# Reading the interface between a minibinder and RuvC

Target, the bacterial crossover junction endodeoxyribonuclease RuvC: MKALGVDPGSVVTGYGVVEGAGQKLTHVTSGFLKVGNRPSFPERLGAIYQGLSKIIREYTPEVMAIESLFFSKNVKSAILLGHARGVAILAGVNAGLEVYEYSPLEIKQSVVGYGRADKGQVQEMIRILLSLRETPESNMADALAVAVCHLNTAGSIARIERKESGYRL

Starting binder, 66 residues: MEKKEEKEEKLQRMLEDELKSLKRAMELLKEVKPGDKEAIKEAIEAFAKAVKMLFEIEKFEEEMKK

Co-folded model of the target and the binder:
């Protein structure tokens, strides 16, 4: 299964595509979309949509994984992030992908084994799990981490369903 | 002038309404199943409304600055 992870942002949006087969994780691609220099916010949204749509066409992931995030402190910042997040989800949905959300705690637990892991621990574990030469940039690492979280979760759900199917016929 | 407080209260309501509208649009997007064109259309229309409200907020903020 190929999963596209997205770390949406109104200035920088990170992306990462990871392929999973059993316990094996393979890095396919990762990067970021620098959109903060655009003259208007609608142009930023357009750039996020077009950039993610291009990645989906080129690498053909089957699902999109995205971090669930709430801002309670600054409503304007929450609105801007929400729009960036919404356009990212729209790119996936319009391309026919199923979209899955994961909390920061779920991602950290899945990647490092601790819900209290710091960012450095997540970034280093992503480097190790995906056999990368260098620790990836923060936005790319976050996007790769949510993709890995989904691939790990999908594997666990499949094992649970087999057990339930074995006693419920 | 006393109208400044009324403008700030209006801006706050506009921001809260925009956030609610945007959250609703994202919920619609997350529930869209592949190939459900009607659900996609509904989600796109909700998202377009949220974008329109953002433009109204930006225009209102600009008027408040002078």
């Amino acid at each position: 299964m190929k999963a596209l992870g997205v770390d949406p942002g109104s200035v920088v949006t990170g992306y990462g595509v990871v392929e999973g087969a059993g316990q094996k994780l393979t890095h396919v691609t990762s990067g970021f979309l620098k959109v903060g220099n655009r003259p208007s916010f609608p142009e930023r949204l357009g750039a996020i949509y077009q950039g993610l749509s291009k990645i989906i066409r080129e690498y053909t992931p089957e699902v999109m994984a995205i971090e669930s995030l709430f801002f309670s402190k600054n409503v304007k910042s929450a609105i801007l992030l929400g729009h960036a997040r919404g356009v990212a989800i729209l790119a996936g949905v319009n391309a026919g992908l199923e979209v899955y959300e994961y909390s920061p705690l779920e991602i950290k637990q899945s990647v490092v084994g601790y819900g209290r892991a710091d960012k450095g621990q997540v970034q280093e574990m992503i480097r190790i799990l995906l056999s990368l030469r260098e620790t990836p940039e923060s936005n790319m690492a976050d996007a790769l981490a949510v993709a890995v979280c989904h691939l790990n979760t999908a594997g666990s759900i499949a094992r649970i369903e087999r057990k339930e199917s074995g006693y419920r016929l | 002038m006393e109208k400044k407080e009324e403008k700030e209260e209006k801006l706050q309501r506009m921001l809260e309404d925009e956030l609610k509208s945007l959250k609703r649009a994202m919920e619609l997007l997350k529930e869209v199943k592949p190939g459900d064109k009607e659900a996609i259309k509904e989600a796109i229309e909700a998202f377009a409304k949220a974008v329109k409200m953002l433009f109204e907020i930006e225009k209102f903020e600009e008027e408040m600055k002078k």

The site centres on the target helix running through V75, I79, H83, I89 and V93, flanked by target F41 and P42 and a strand carrying V99 and E101. The binder meets it with two helices joined by a loop.

All structures and outcomes here come from computation, and no affinity has been measured. Each variant is built from and compared with the reference, the best design so far. Edited positions always belong to the binder.

## 1. Position 22

Problem: What follows from changing L to K at position 22, in helix 1?

Solution: Predicted binding is much weaker. L22 lies against target I79, G82 and H83, whereas the lysine variant cannot be placed reliably. A charge is probably costly in this close-fitting spot. The reference stays.

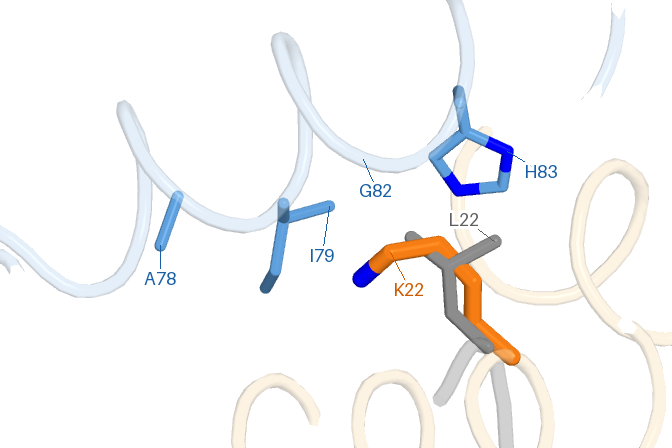
L to K at position 22 is shown with target A78, I79, G82 and H83, with the old side chain gray, the new one orange and target residues blue. Here and below, any dashes link polar atoms that lie close in one sampled model; the text follows the consensus of the predictions, so the two can differ.

## 2. Position 54

Problem: Helix 2 takes L to A at position 54. How does the variant fare?

Solution: It is predicted to bind more weakly and is dropped. Both side chains touch target F41, but alanine's lone methyl presumably covers less of the aromatic ring.

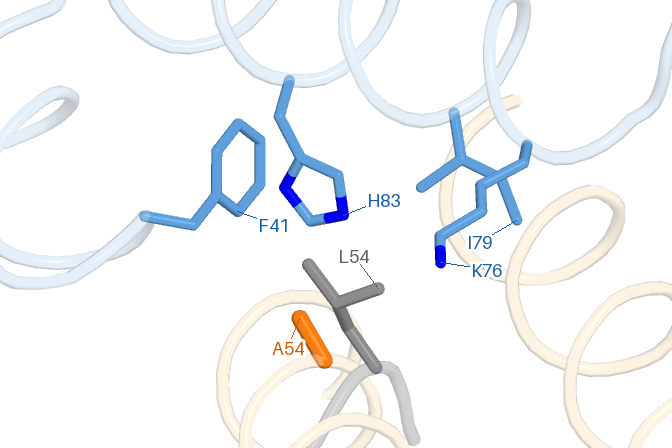
L to A at position 54 is shown with target F41, K76, I79 and H83.

## 3. Position 18

Problem: What does E to H at position 18, in helix 1, do?

Solution: Predicted binding weakens, so E18 stays. The glutamate rests on target I79 and hydrogen-bonds to target H83. Histidine may be a poorer partner for that ring, though the variant's pose is too uncertain to tell.

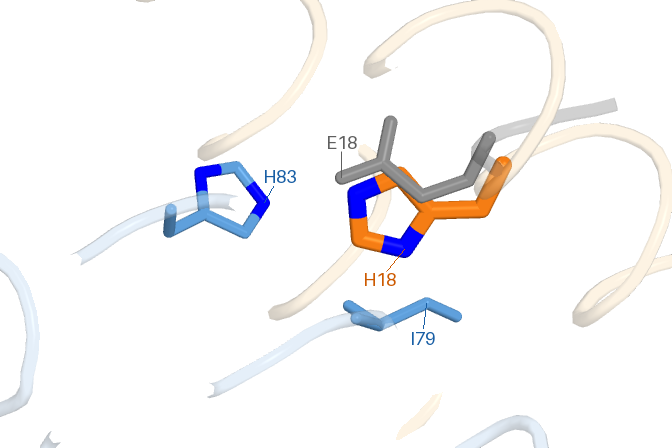
E to H at position 18 appears beside target I79 and H83.

## 4. Position 19

Problem: Next door, the edit is L to T at position 19. What happens?

Solution: Predicted binding is about the same. L19 contacts target V75, A78 and I79, while threonine only grazes V75 and I79. Full packing here seems dispensable. With no gain, the reference stands.

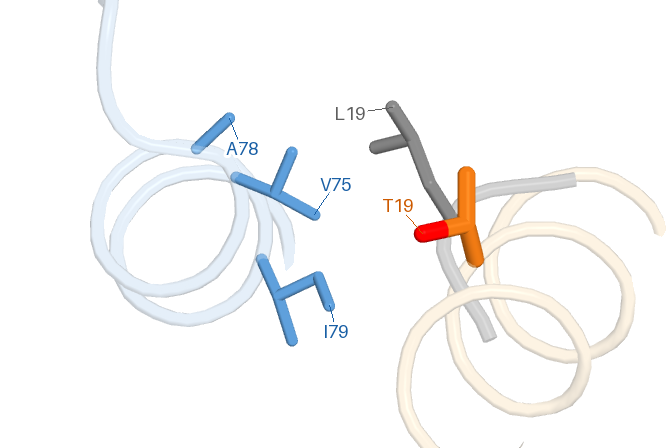
L to T at position 19 is drawn with target V75, A78 and I79.

## 5. Position 22

Problem: How does L to T at position 22 compare?

Solution: The prediction is weaker binding, and leucine remains. Threonine keeps target G82 and hydrogen-bonds to target H83, but loses target I79. Together with the lysine variant, this suggests that the spot prefers nonpolar bulk.

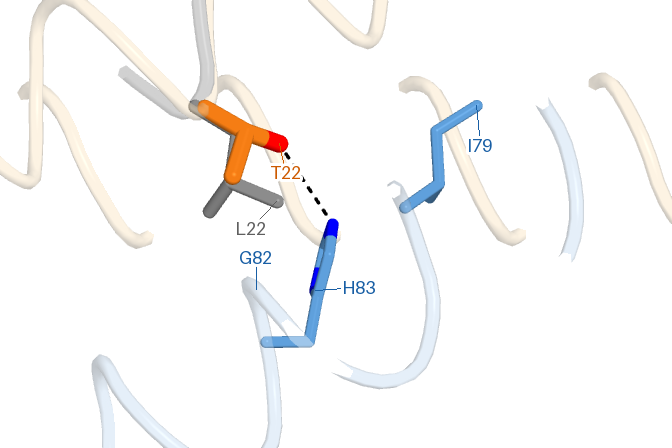
L to T at position 22 is shown against target I79, G82 and H83.

## 6. Positions 19 and 61

Problem: What comes of L to V at position 19 with E to Q at position 61, in helix 2?

Solution: Predicted binding is weaker, and neither edit is kept. Valine is shorter than the leucine touching target V75, A78 and I79, and neutral glutamine cannot reproduce E61's salt bridge with target K76. No dependable pose emerges, and the two effects cannot be separated.

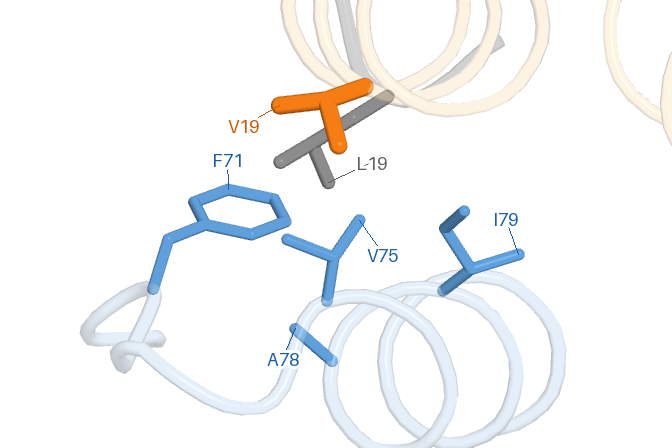
L to V at position 19 is drawn with target F71, V75, A78 and I79.

## 7. Position 30

Problem: Late in helix 1 comes K to I at position 30. What is the result?

Solution: Predicted binding is much stronger, making this variant the reference. K30 forms a salt bridge with target E101. Isoleucine gives that up but nestles against target I89, V99 and E101, while binder M26 gains target F70 and I89. Covering this nonpolar patch is probably worth more than an ion pair that competes with water.

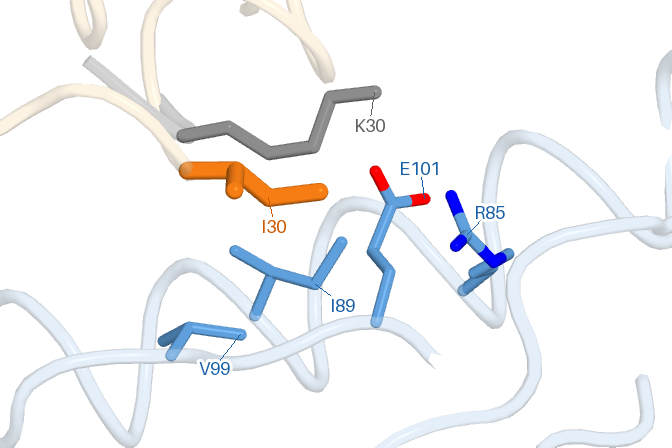
K to I at position 30 appears with target R85, I89, V99 and E101.

## 8. Positions 30 and 50

Problem: What about I to Y at position 30 with A to R at position 50, in helix 2?

Solution: Much weaker binding is predicted, so both are discarded. Tyrosine hydrogen-bonds to target R85 and E101 and keeps target I89, but loses target V99. Either residue at position 50 only brushes target H83. Poorer packing at 30 is plausible, but the arginine may also contribute.

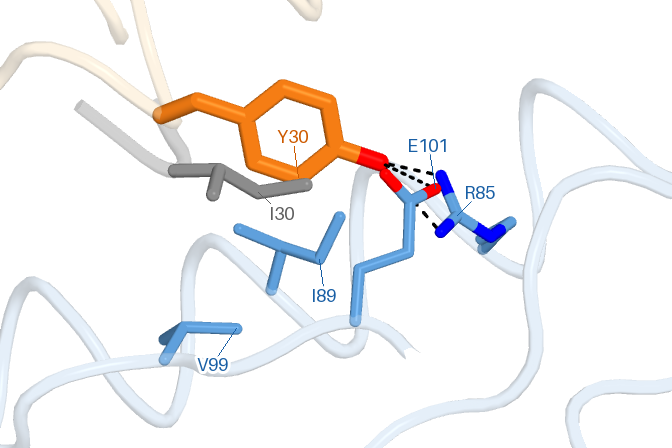
I to Y at position 30 is shown with target R85, I89, V99 and E101.

## 9. Position 34

Problem: In the loop, what does P to V at position 34 change?

Solution: Predicted binding holds about steady, and proline stays. Both residues lean on target E98, suggesting that another small nonpolar side chain can serve here.

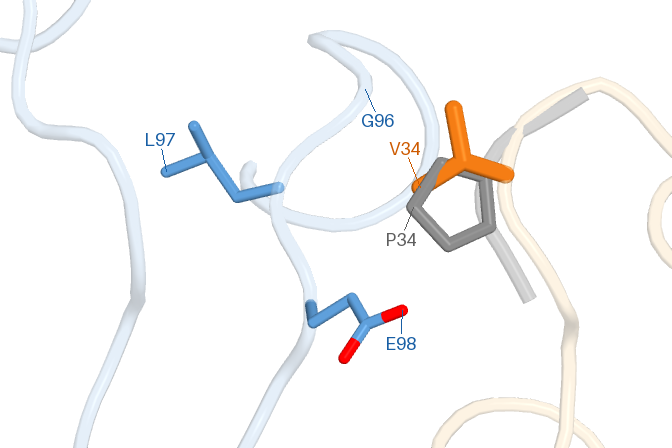
P to V at position 34 is drawn beside target G96, L97 and E98.

## 10. Position 23

Problem: How does K to H at position 23, in helix 1, turn out?

Solution: Predicted binding is essentially unchanged, as is the reference. K23 has no lasting target contact, whereas histidine reaches target L69 and F71. These added contacts apparently contribute little.

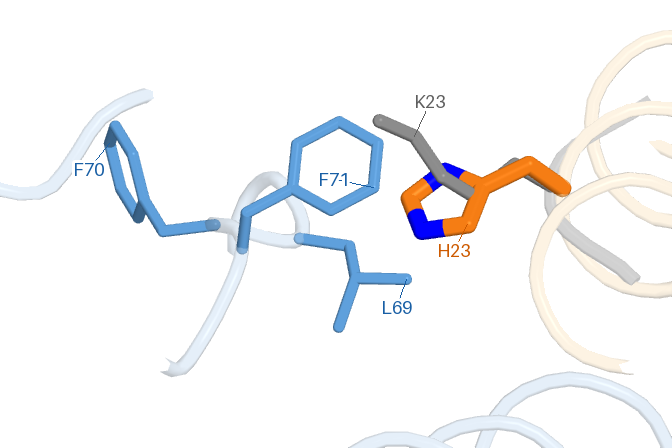
K to H at position 23 appears with target L69, F70 and F71.

## 11. Position 32

Problem: The loop takes V to A at position 32. Which way does the prediction go?

Solution: Predicted binding is stronger, and A32 joins the reference. V32 touches target V93, while alanine makes no persistent target contact. The contacts do not explain the gain; perhaps a smaller residue lets the loop settle more easily.

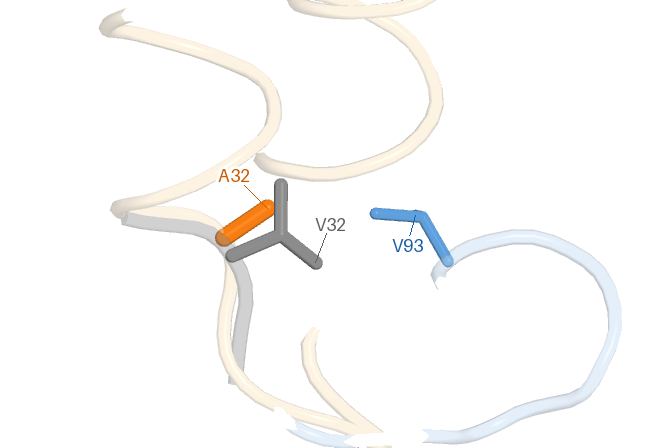
V to A at position 32 is shown next to target V93.

## 12. Position 30

Problem: With A32 in place, what does I to K at position 30 do?

Solution: Predicted binding becomes much weaker, so I30 is retained. The salt bridge with target E101 returns, but position 30 loses target I89 and V99, and binder M26 also loses I89. This reversal supports the value of nonpolar packing here.

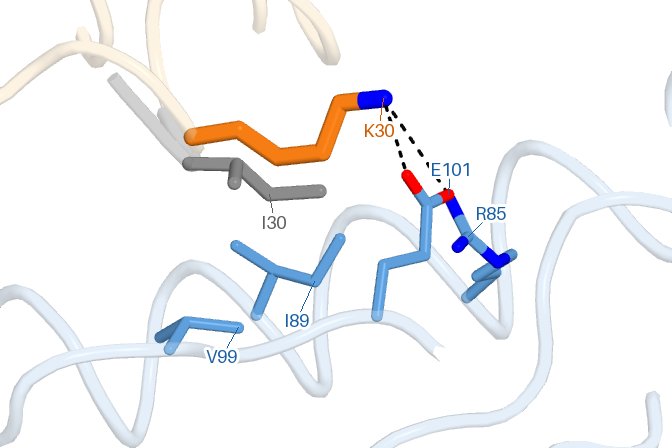
I to K at position 30 is drawn with target R85, I89, V99 and E101.

## 13. Positions 18 and 19

Problem: What follows from E to M at position 18 plus L to I at position 19?

Solution: The variant is predicted to bind much more weakly and is set aside. Methionine touches target I79 and H83 but forfeits the hydrogen bond to H83. Isoleucine keeps I79 and trades target A78 for F71, while binder L22 loses I79. The missing hydrogen bond may matter, but neither edit is isolated.

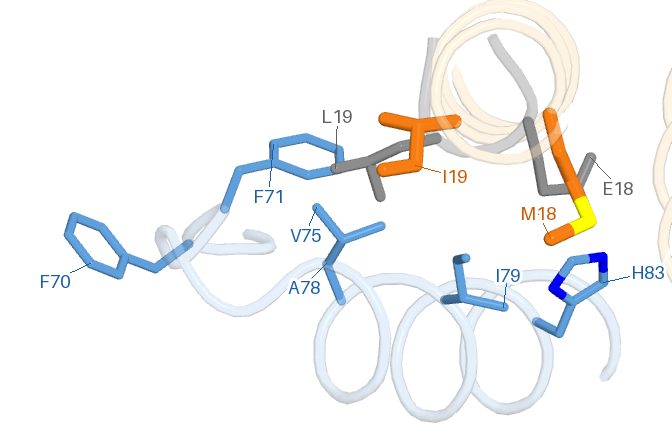
E to M at position 18 and L to I at position 19 appear with target F70, F71, V75, A78, I79 and H83.

## 14. Position 29

Problem: What is the effect of L to Q at position 29, in helix 1?

Solution: Predicted binding is much weaker, and L29 stays. Leucine sits among target I89, L90 and V93; the glutamine variant has no trustworthy pose. This nonpolar cluster likely offers an amide little in exchange for the water it sheds.

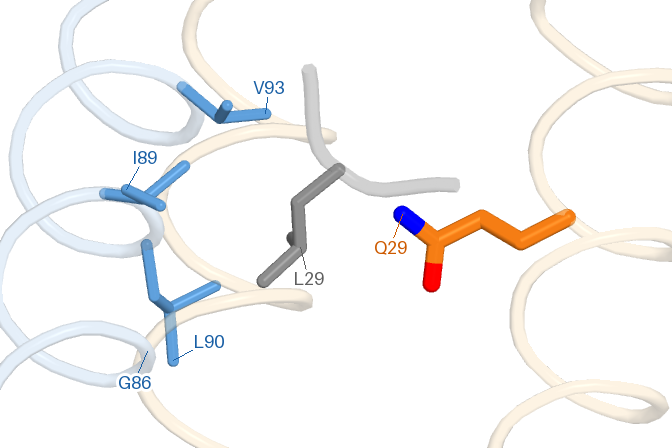
L to Q at position 29, with the variant laid onto the reference's pose, is shown with target G86, I89, L90 and V93.

## 15. Positions 23 and 30

Problem: How does K to Q at position 23 fare alongside I to Y at position 30?

Solution: Predicted binding is much weaker, leaving the reference intact. Glutamine adds a contact with target F71. Tyrosine retains target I89, V99 and E101 and hydrogen-bonds to target R85, but binder L19 loses target A78 and binder M26 loses target G82. Both Y30 variants do poorly, hinting that the ring disturbs the fit, though each carries a second edit.

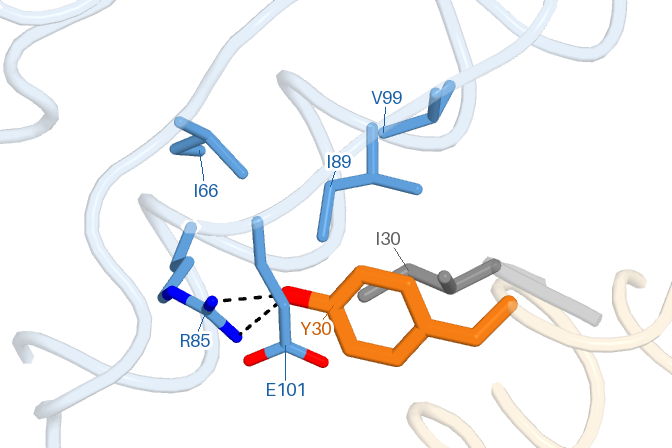
I to Y at position 30 is drawn with target I66, R85, I89, V99 and E101.

## 16. Position 19

Problem: What happens with L to F at position 19?

Solution: Predicted binding is about level, so leucine is kept. Phenylalanine adds target F71 and V75 to the existing A78 and I79 contacts. Since threonine also makes little difference, this position appears tolerant of size.

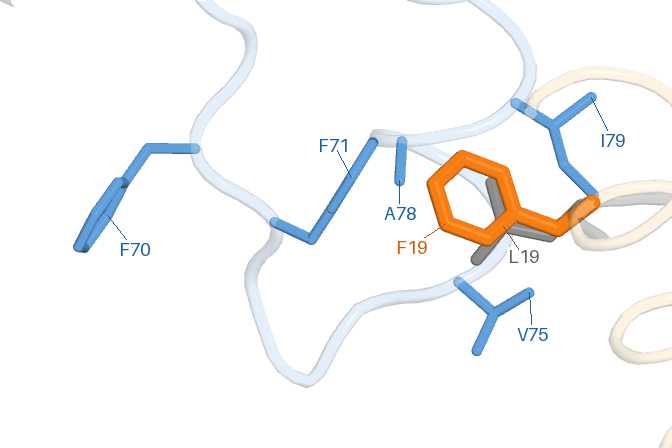
L to F at position 19 appears with target F70, F71, V75, A78 and I79.

## 17. Positions 18 and 30

Problem: What results from E to R at position 18 with I to V at position 30?

Solution: The pair gives much weaker predicted binding and is not adopted. Arginine still touches target I79 and hydrogen-bonds to target H83, but reverses the charge. Valine, a carbon shorter, keeps target I89 and E101 but misses V99. Either change could be responsible.

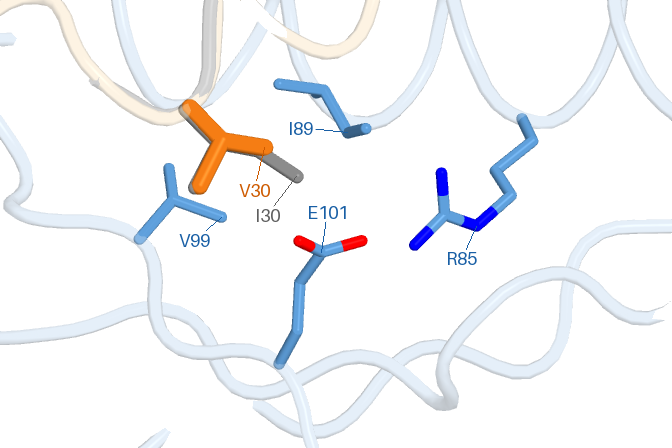
I to V at position 30 is shown with target R85, I89, V99 and E101.

## 18. Positions 15 and 44

Problem: What do L to R at position 15, in helix 1, and I to Q at position 44, in helix 2, do together?

Solution: Predicted binding is stronger, and both enter the reference. Glutamine exchanges packing on target L90 for a hydrogen bond to target N94. Arginine keeps leucine's contact with target I79 and lies along target K76 despite their like charges, while binder E61 loses its salt bridge with K76. The new hydrogen bond may offset these apparent costs, but neither edit can claim the gain alone.

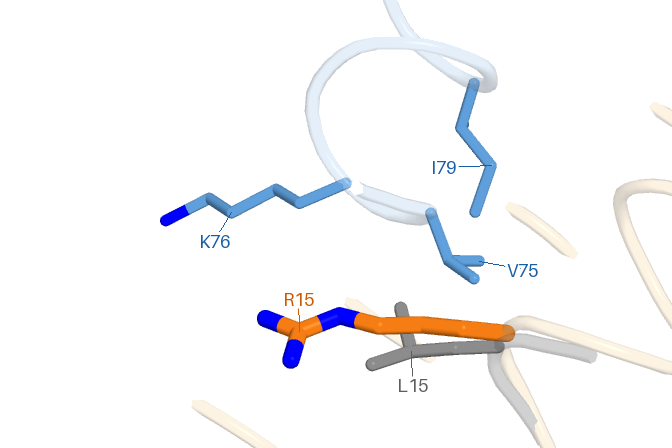
L to R at position 15 is drawn with target V75, K76 and I79.

## What this target wants

The best design overall carries R15, I30, A32 and Q44. Its modelled interface is confident, and its predicted binding is much stronger than the starting binder's.

Final binder: MEKKEEKEEKLQRMREDELKSLKRAMELLIEAKPGDKEAIKEAQEAFAKAVKMLFEIEKFEEEMKK

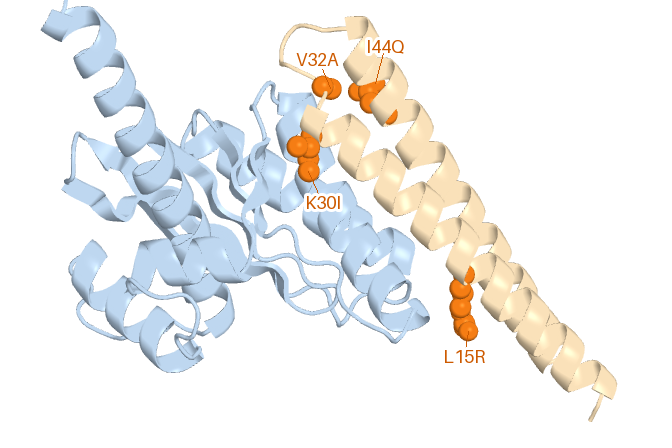
The whole final complex shows the target in pale blue, the binder in pale orange and side chains that differ from the start as orange spheres.

The predictions favor a nonpolar stripe along binder helix 1: L22 over target G82 and H83, L29 among target I89, L90 and V93, and I30 on target I89 and V99. On helix 2, they prefer leucine to alanine at position 54, against target F41. Binder M26 and F47 also cover the central target helix, though neither is tested by an edit.

Around this core, they favor keeping E18 paired with target H83, a small residue at 32, and R15 together with Q44, whose amide reaches target N94. Binder positions 19, 23 and 34 show some latitude.

The edits to avoid, by these predictions, are polar or charged replacements at 22 and 29, lysine at 30 and, less certainly, tyrosine or valine there. A new hydrogen bond or salt bridge is not expected to make up for lost packing in that stripe.